# Mutating an antibody Fv against a DUF4332 protein

The surface this antibody Fv covers is formed by several helices and an adjoining loop, where aromatic and aliphatic side chains lie among charged ones. It belongs to a DUF4332 domain-containing protein from unclassified Chloroflexota, and the sequence may represent just one domain.

Target: MEIVLELVKLSDLARLPGVMGIRARLYYAAGIDSVEKMAGSEPQALLRLTADFVGWTGFEGIPPLPKEVSSTIANARKLPKVVEW

Starting Fv: VH: QVQLQQSGGGSVKPGGSLKLSCSASGFTDDNYLLSWVRQTPEKRLEWVASMSASGLTYYPDTVKGRFTISRDTVKNIVYLQMSSLRSEDTAMYYCVRMKTGKDYWGQGTTVTVSS VL: DVLLTQTPLSLPVSLGEQASISCRSSQSLLLSDGNNYLEWYLQKPGQSPKLLIYKASNRLSGVPDRFSGSGSGTDFTLKISRVEAEDLGIYYCFQFLVGPPTFGGGTKLEIK

This is the structural model for those sequences.
Amino acid sequence: MEIVLELVKLSDLARLPGVMGIRARLYYAAGIDSVEKMAGSEPQALLRLTADFVGWTGFEGIPPLPKEVSSTIANARKLPKVVEW
Amino acid sequence: QVQLQQSGGGSVKPGGSLKLSCSASGFTDDNYLLSWVRQTPEKRLEWVASMSASGLTYYPDTVKGRFTISRDTVKNIVYLQMSSLRSEDTAMYYCVRMKTGKDYWGQGTTVTVSS
Amino acid sequence: DVLLTQTPLSLPVSLGEQASISCRSSQSLLLSDGNNYLEWYLQKPGQSPKLLIYKASNRLSGVPDRFSGSGSGTDFTLKISRVEAEDLGIYYCFQFLVGPPTFGGGTKLEIK
């Protein structure tokens, strides 16, 4: 059950442009686990969330950038809801 | 040099309240996930509260609404306010500063909830 | 929530022998930077847990080289090549990458 729900949530996030499997896992780990939750995010709050996450984990990759975050939220607001849970 | 010193534990009856304190010294960096972790009598470790560097707070459902993490950034103290305590909250409570490869734990303080 | 399952729950060993402890995660701990965000702790009697290994395989400064961590994704192992009396205690795996911080159930290392 939890493994199947995780895959569904990661697949939902991956529908967003620029949110492929690798980026989807980063957002999912940081607590943004659906297109609906992404669509409801405020850009500065999402930046703060991801900056905090990168800070305590020591993630060595490129964190989400301001323009990327704004675009991802805007795209999430355009997508229809695919999965109910 | 880096130390986390805890205080505020004790015994209370069910429904009671306690406030735990964790004083930090020797820290020169930030961006820790400030956390409280408890260890049950069965030696199971359970996370109970966190606060991010920007002040976002996180709780498991088991304590949400009853426990509050807060901090005094001037004195460098982290608090755990516990209310509506239950017997299952009996544990050794640790304050923990979590950062990958740089986790620091306090000495622990005992909380006992019994009639 | 990420479930960390440790085996065995109790591990009796003779001094000088190898010990091996497994931790399985219900979700991948590997991120796009190539790192596995899994830590190992030792708690000796009467003490707070002490960090030994971070990012699955990196020993903290001061941790003896007889301790080694390995694994990736969901399967991780802590090995002690030659157990010494000071290694007694409970070992925990730990993650705070995905969702709430979670710990393994612990493995008690006993000399016997």
């Amino acid at each position: 059950m939890e493994i199947v729900l995780e895959l569904v949530k990661l697949s939902d996030l991956a529908r967003l442009p620029g949110v492929m499997g690798i980026r989807a896992r980063l957002y999912y780990a940081a607590g943004i686990d659906s297109v609906e939750k992404m669509a409801g995010s405020e850009p500065q709050a999402l930046l703060r969330l991801t900056a905090d996450f990168v800070g305590w984990t020591g993630f060595e990759g490129i964190p989400p950038l301001p323009k990327e975050v704004s675009s991802t939220i805007a795209n999430a607001r355009k997508l229809p809801k695919v999965v109910e849970w | 040099q880096v130390q986390l010193q805890q205080s505020g534990g004790g015994s209370v009856k069910p429904g009671g309240s306690l406030k735990l304190s964790c004083s930090a010294s020797g820290f020169t960096d930030d961006n820790y996930l400030l956390s409280w972790v408890r260890q049950t009598p069965e030696k199971r470790l359970e996370w109970v509260a966190s606060m991010s560097a920007s002040g976002l707070t996180y709780y498991p459902d088991t304590v949400k609404g009853r426990f509050t993490i807060s901090r005094d950034t001037v004195k460098n103290i982290v608090y755990l306010q516990m209310s509506s305590l239950r017997s299952e909250d009996t544990a050794m409570y640790y304050c923990v500063r979590m950062k990958t490869g740089k986790d620091y734990w306090g000495q622990g303080t005992t909380v006992t909830v019994s009639s | 929530d990420v479930l960390l399952t440790q085996t065995p729950l109790s591990l009796p060993v003779s001094l000088g022998e190898q010990a091996s402890i497994s931790c399985r995660s219900s979700q991948s701990l590997l991120l796009s930077d190539g790192n596995n965000y899994l830590e190992w702790y030792l708690q000796k009697p009467g003490q707070s847990p002490k960090l030994l290994i971070y990012k699955a395989s990196n020993r903290l400064s001061g941790v003896p080289d007889r301790f080694s961590g390995s694994g990736s994704g969901t399967d991780f192992t802590l090995k002690i090549s030659r157990v010494e009396a000071e290694d007694l205690g409970i070992y925990y795996c730990f993650q705070f990458l995905v969702g709430p911080p979670t710990f393994g159930g612990g493995t008690k290392l006993e000399i016997k």

Every structure and outcome here is computed, and none is measured in a laboratory. The prefixes H: and L: mark the binder's heavy and light chains, numbered sequentially, while target residues have no prefix. Each variant is built on and compared with the current lead, initially the starting Fv.

## L:L30Y/L:G99I

L:Leu30 in CDR-L1 grazes Arg25, and L:Gly99 in CDR-L3 grazes Ala29. What does L:L30Y/L:G99I do to binding?

Prediction: It strengthens binding, and this variant becomes the current lead.

L:Tyr30 rests against Ile22 and L:Ile99 against Trp56, while L:Leu97 and L:Val98 settle onto Ala29. Covering more nonpolar surface probably helps, though neither mutation can be credited separately.

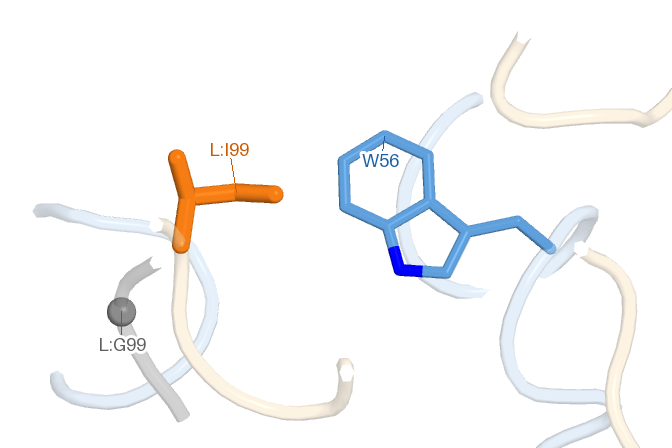
L:G99I beside Trp56, with the old side chain gray, the new one orange and target residues blue. Each close-up shows one of several predicted models, with close polar atoms joined by dashes; the text goes by what most predictions agree on, which may be fewer bonds.

## H:L33D

H:Leu33 in CDR-H1 lies against Trp56. Would the H:L33D variant bind better or worse than the current lead?

Prediction: Far worse.

The model cannot place this variant on the target with confidence. Burying a carboxylate against the indole ring would cost it its water shell, which likely explains the result.

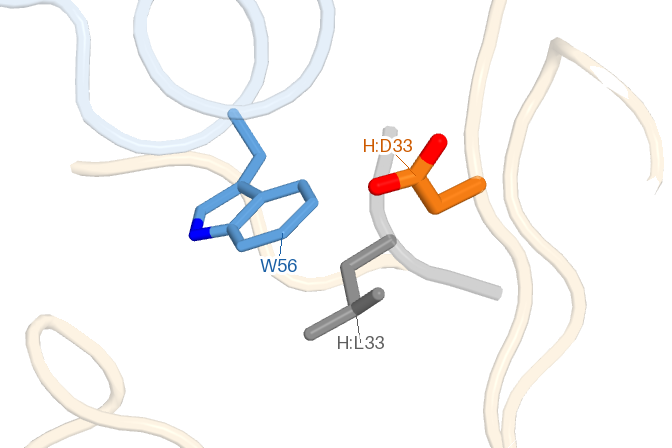
H:L33D near Trp56, laid onto the earlier design's pose.

## H:S52Y/L:S32L/L:N35Y

H:Ser52 in CDR-H2 hydrogen-bonds to Asp52 and touches Trp56. In CDR-L1, L:Ser32 touches Ile22 and L:Asn35 hydrogen-bonds to Glu60. Is this trio harmful or helpful?

Prediction: Very harmful, apparently.

H:Tyr52 meets Leu49 and Trp56 but gives up Asp52. L:Leu32 spreads across Gly21, Ile22 and Arg25, and L:Tyr35 keeps the Glu60 bond, although L:Asp33 loses touch with Glu60. Despite new bonds to Glu2 and Tyr28, losing the serine's hold on Asp52 may be costly; the other mutations could also contribute.

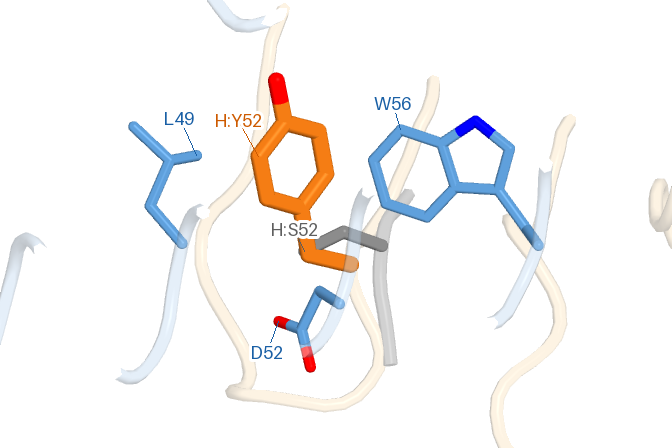
H:S52Y with Leu49, Asp52 and Trp56.

## L:S28R/L:F96L/L:I99T

L:Ser28 in CDR-L1 brushes Glu6 and Arg25. In CDR-L3, L:Phe96 and L:Ile99 pack against Trp56, the former adding a backbone hydrogen bond. How would you describe the impact of these mutations on binding?

Prediction: Negligible, most likely, so the current lead stays.

L:Leu96 preserves both interactions. L:Thr99 trades Trp56 for a backbone bond with Ala29, L:Arg28 packs on the like-charged Arg25, and L:Gln27 bonds to Tyr28. Gains and losses may cancel.

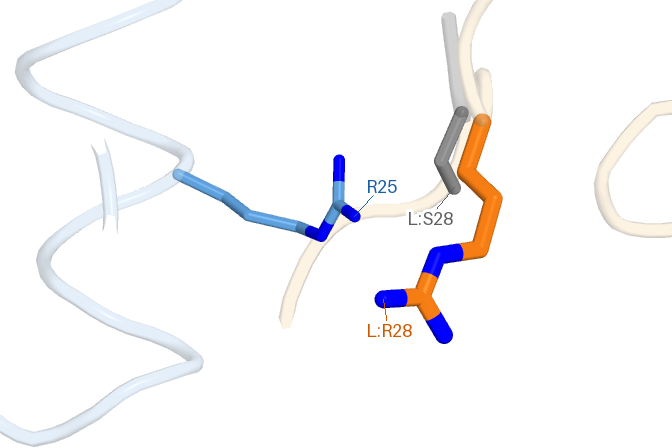
L:S28R next to Arg25.

## L:L97V

L:Leu97 in CDR-L3 contacts Ala29 and Phe53. What does L:L97V do to binding?

Prediction: It weakens binding.

L:Val97 keeps Phe53 and meets Thr57 but leaves Ala29, and H:Thr100 loses its bond to the Trp56 backbone. The shorter, beta-branched side chain may fit less well, though these contact shifts alone do not establish why.

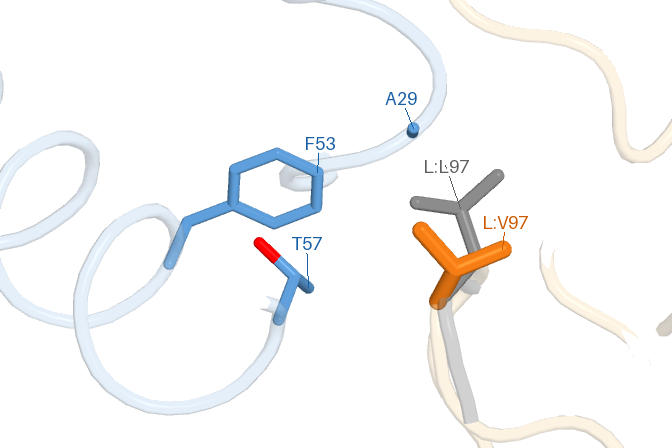
L:L97V among Ala29, Phe53 and Thr57.

## H:A53L/L:S28Y

H:Ala53 in CDR-H2 only skims Asp52, as L:Ser28 does Glu6 and Arg25. Would this double variant bind better or worse than the current lead?

Prediction: Neither; about the same, and it is not kept.

H:Leu53 stays peripheral. L:Tyr28 packs against Ile3 and Arg25, and L:Gln27 bonds to Tyr28, but L:Phe96 loses its backbone bond to Trp56, perhaps offsetting those additions.

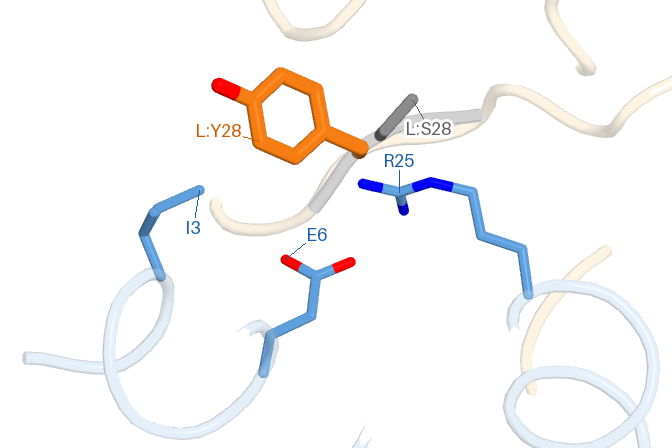
L:S28Y with Ile3, Glu6 and Arg25.

## H:L56F

H:Leu56 in CDR-H2 rests on Leu49. Is H:L56F harmful or helpful?

Prediction: Neither, apparently, so leucine stays.

H:Phe56 keeps Leu49 and extends to Arg48. Either hydrophobic side chain seems to cover this helix adequately.

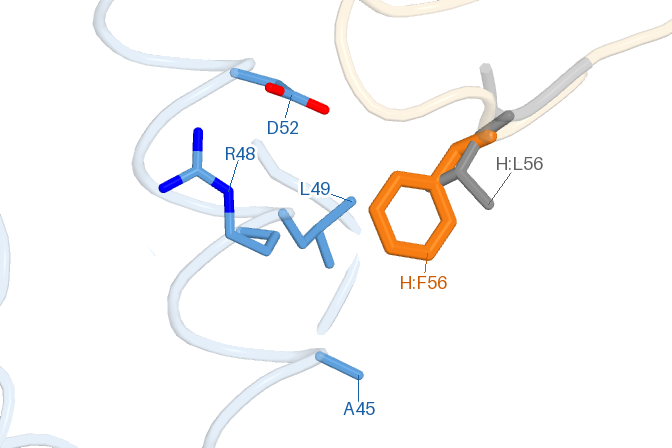
H:L56F beside Ala45, Arg48, Leu49 and Asp52.

## H:A53L/H:L56F/L:D33E

H:Ala53 skims Asp52, and H:Leu56 rests on Leu49. L:Asp33 in CDR-L1 touches Phe59 and bonds to the Glu60 backbone, bringing two negative charges close. How would you describe the combined impact on binding?

Prediction: Positive, most likely. All three mutations enter the current lead.

H:Phe56 spans Ala45, Arg48 and Leu49, H:Leu53 remains marginal, and L:Glu33 all but leaves Glu60. L:Leu31 gains Leu26 and L:Gln27 bonds to Tyr28, while bonds to Gly58 and Trp56 disappear. Reduced repulsion and broader packing are plausible causes, but L:D33E is not tested alone.

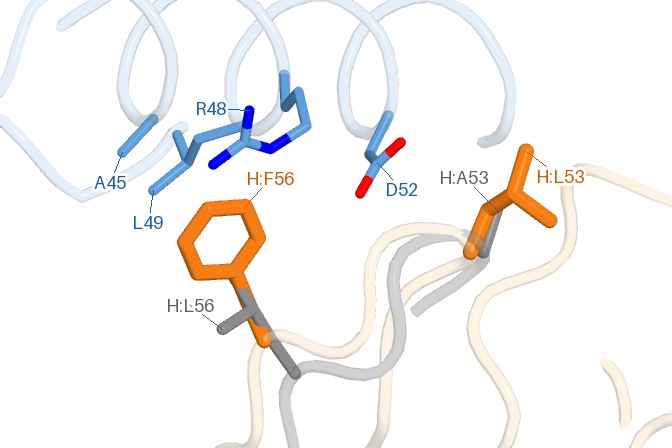
H:L56F and H:A53L with Ala45, Arg48, Leu49 and Asp52.

## H:Y32L/H:Y58N

H:Tyr32 in CDR-H1 and H:Tyr58 in CDR-H2 both brush Trp56, and the latter also brushes Leu49. What does H:Y32L/H:Y58N do to binding?

Prediction: It weakens binding.

H:Leu32 remains at the fringe and H:Asn58 makes no lasting contact, while hydrogen bonds to Ala51 and Trp56 appear elsewhere. The contacts explain little; the tyrosines may support the binder's loops.

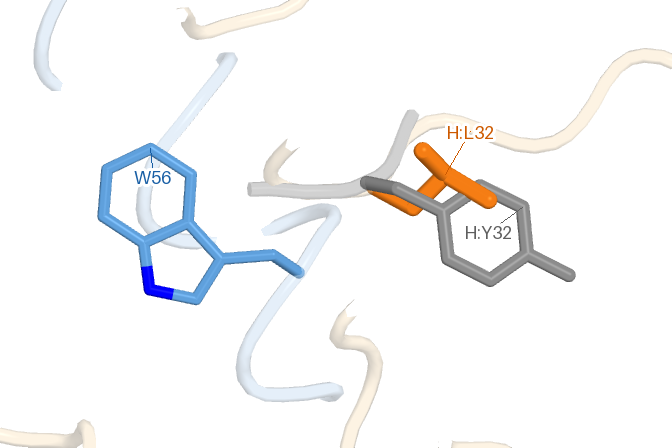
H:Y32L near Trp56.

## L:Q27F

L:Gln27 in CDR-L1 hydrogen-bonds to Tyr28. Would the L:Q27F variant bind better or worse than the current lead?

Prediction: About the same, so glutamine stays.

L:Phe27 packs against Glu6 and Tyr28, apparently an even exchange for the hydrogen bond.

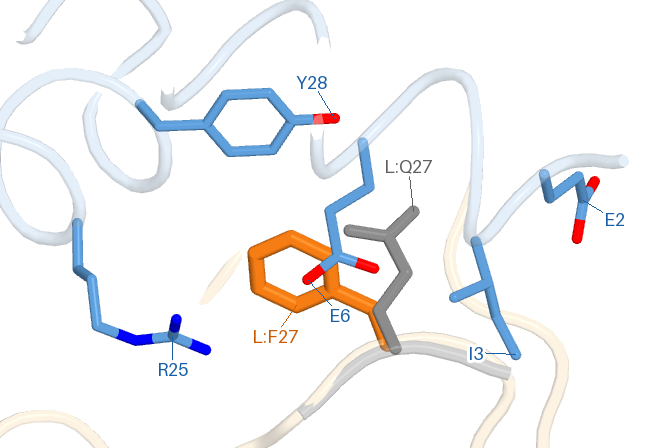
L:Q27F with Glu6, Tyr28 and their neighbours.

## H:F56T

H:Phe56 covers Ala45, Arg48 and Leu49. Is H:F56T harmful or helpful?

Prediction: Harmful, apparently.

H:Thr56 holds no persistent contact with the target. It is probably too short and polar to cover the patch that leucine and phenylalanine both reach.

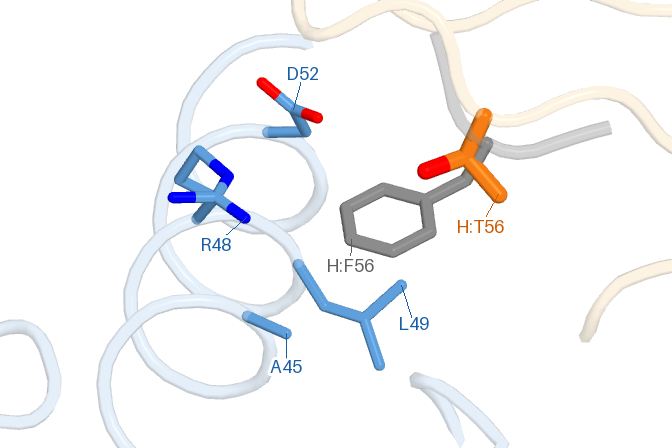
H:F56T opposite Ala45, Arg48, Leu49 and Asp52.

## H:M98L

H:Met98 in CDR-H3 makes only glancing contact with Trp56. How would you describe the impact of H:M98L on binding?

Prediction: Negligible, most likely, and methionine stays.

H:Leu98 is equally remote, so this conservative exchange probably leaves the interface undisturbed.

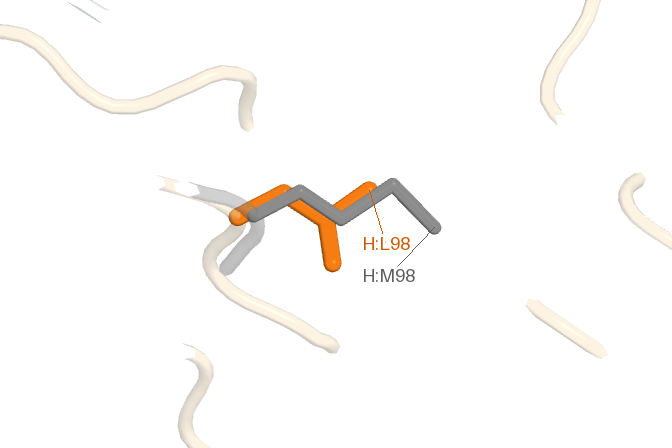
H:M98L, with no target residue close enough to draw.

## L:S28Y

In the current lead, L:Ser28 lightly touches Ile3 and Glu6. What does L:S28Y do to binding?

Prediction: It strengthens binding, and this variant becomes the current lead.

L:Tyr28 packs against both residues and forms a backbone hydrogen bond with Glu6, likely securing the target's first helix. Its earlier, neutral appearance lacked that bond and came before H:L56F and L:D33E, so context seems to matter.

L:Ile99 also gains a backbone bond with Ala29. L:Leu97 shifts from Ala29 and Phe53 to Thr57, and H:Thr100 loses a bond to Trp56, so the similar losses with L:L97V may not explain that result.

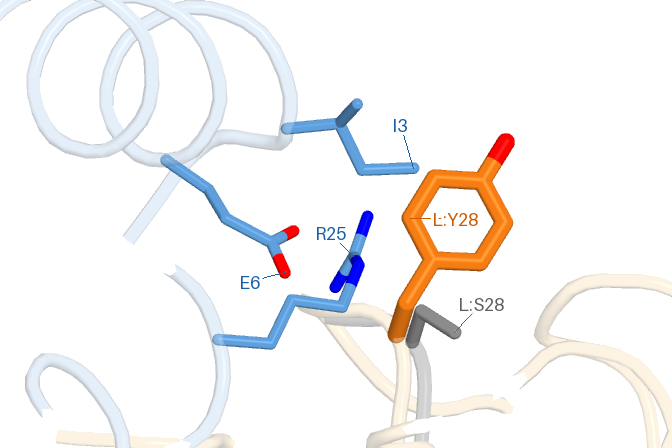
L:S28Y beside Ile3, Glu6 and Arg25.

## H:Y32D/H:Y58H/L:K55L

H:Tyr32 and H:Tyr58 lie at the fringe of Trp56, and L:Lys55 in CDR-L2 forms a salt bridge with Glu60. Would this triple variant bind better or worse than the current lead?

Prediction: Worse.

H:Asp32 still grazes Trp56, while H:His58 and L:Leu55 have no stable contacts. The lost salt bridge is a plausible cause, but replacing the same tyrosines has already been unfavorable with the lysine intact.

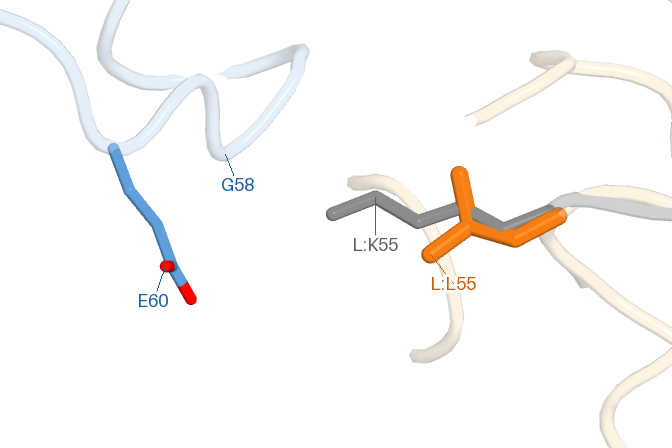
L:K55L near Gly58 and Glu60.

## L:Y28R/L:L31F/L:F96V

L:Tyr28 holds Ile3 and Glu6, L:Leu31 in CDR-L1 contacts Arg25, Leu26 and Phe59, and L:Phe96 lies on Trp56. Is this combination harmful or helpful?

Prediction: Harmful, apparently.

L:Arg28 abandons the first helix and sits near the positive Arg25. L:Phe31 adds Phe53 and L:Val96 keeps Trp56, but L:Tyr37 and L:Leu97 lose Thr57. Since arginine was tolerated in a variant replacing serine at this position, losing the tyrosine's contacts may matter more than repulsion.

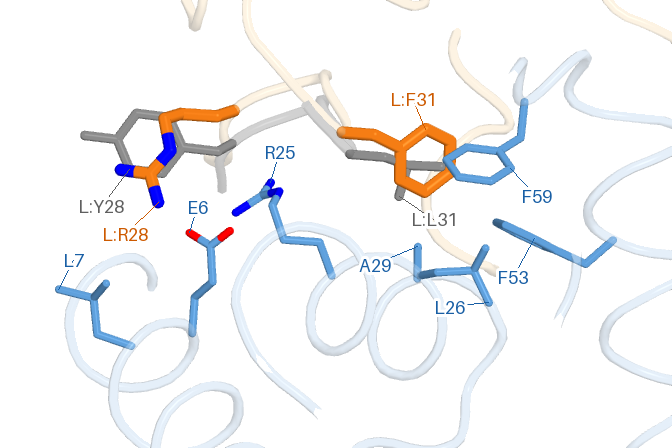
L:L31F and L:Y28R with Glu6, Arg25, Leu26, Phe53 and Phe59.

## H:F56H/L:Y28Q

H:Phe56 spans Ala45, Arg48 and Leu49, while L:Tyr28 engages Ile3 and Glu6. How would you describe the impact of H:F56H/L:Y28Q on binding?

Prediction: Negative, most likely.

H:His56 retains only Leu49. L:Gln28 touches Glu6 and Arg25, without Ile3 or the backbone bond. Both replacements are smaller and more polar, so either could cost nonpolar packing.

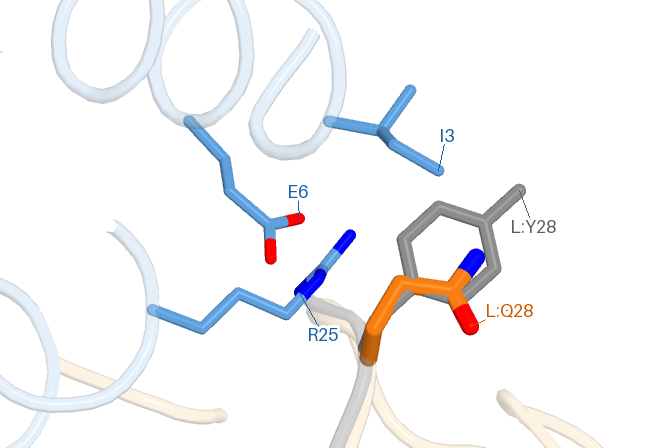
L:Y28Q with Ile3, Glu6 and Arg25.

## H:L33I/H:S52E/L:Y28F

H:Leu33 and H:Ser52 both touch Trp56, and the serine bonds to Asp52. L:Tyr28 holds Ile3 and Glu6. What do these three mutations do to binding?

Prediction: They weaken it greatly.

H:Ile33 and L:Phe28 preserve their predecessors' contacts. H:Glu52 keeps Trp56 but replaces the hydrogen bond with a negative charge beside Asp52, and H:Phe56 loses Arg48. The glutamate is the likeliest cause, although it is not isolated.

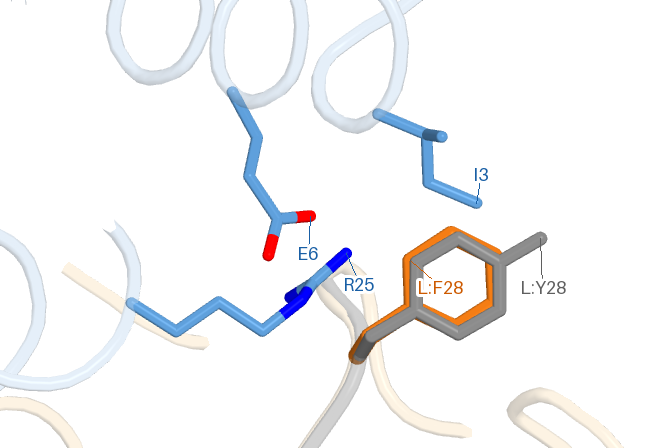
L:Y28F against Ile3, Glu6 and Arg25.

## The resulting design

The best design carries H:A53L/H:L56F/L:S28Y/L:L30Y/L:D33E/L:G99I. It is predicted to bind far better than the starting Fv, with a confidently modelled interface.

Final Fv: VH: QVQLQQSGGGSVKPGGSLKLSCSASGFTDDNYLLSWVRQTPEKRLEWVASMSLSGFTYYPDTVKGRFTISRDTVKNIVYLQMSSLRSEDTAMYYCVRMKTGKDYWGQGTTVTVSS VL: DVLLTQTPLSLPVSLGEQASISCRSSQYLYLSEGNNYLEWYLQKPGQSPKLLIYKASNRLSGVPDRFSGSGSGTDFTLKISRVEAEDLGIYYCFQFLVIPPTFGGGTKLEIK

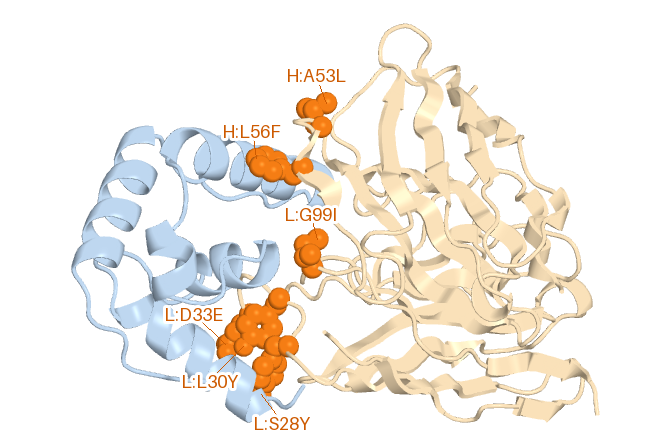
The final complex, with the target pale blue, the binder pale orange and side chains that differ from the start as orange spheres.

## What this target wants from a binder

The predictions favor a largely nonpolar enclosure for Trp56, formed by H:Leu33, L:Phe96 and L:Ile99 together with the CDR-H3 residues H:Lys99 and H:Thr100. Nearby, they favor leucine over valine at L:97.

On the same target helix, H:Ser52 and H:Ser54 hydrogen-bond to Asp52, and a small hydroxyl side chain appears best at H:52. H:56 needs a sizeable hydrophobic residue over Leu49, with phenylalanine also reaching Ala45 and Arg48.

In the light chain, the predictions favor tyrosine at L:28 against Ile3 and Glu6, with L:Tyr30 and L:Leu31 covering the Arg25 region. Glu60 appears best matched by L:Lys55, with no acidic side chain pressed close.

They argue against aspartate at H:33 and threonine at H:56. With less certainty, because the mutations come in groups, they also disfavor bulky or acidic residues at H:52, arginine or glutamine in place of L:Tyr28, and replacing H:Tyr32 and H:Tyr58 together.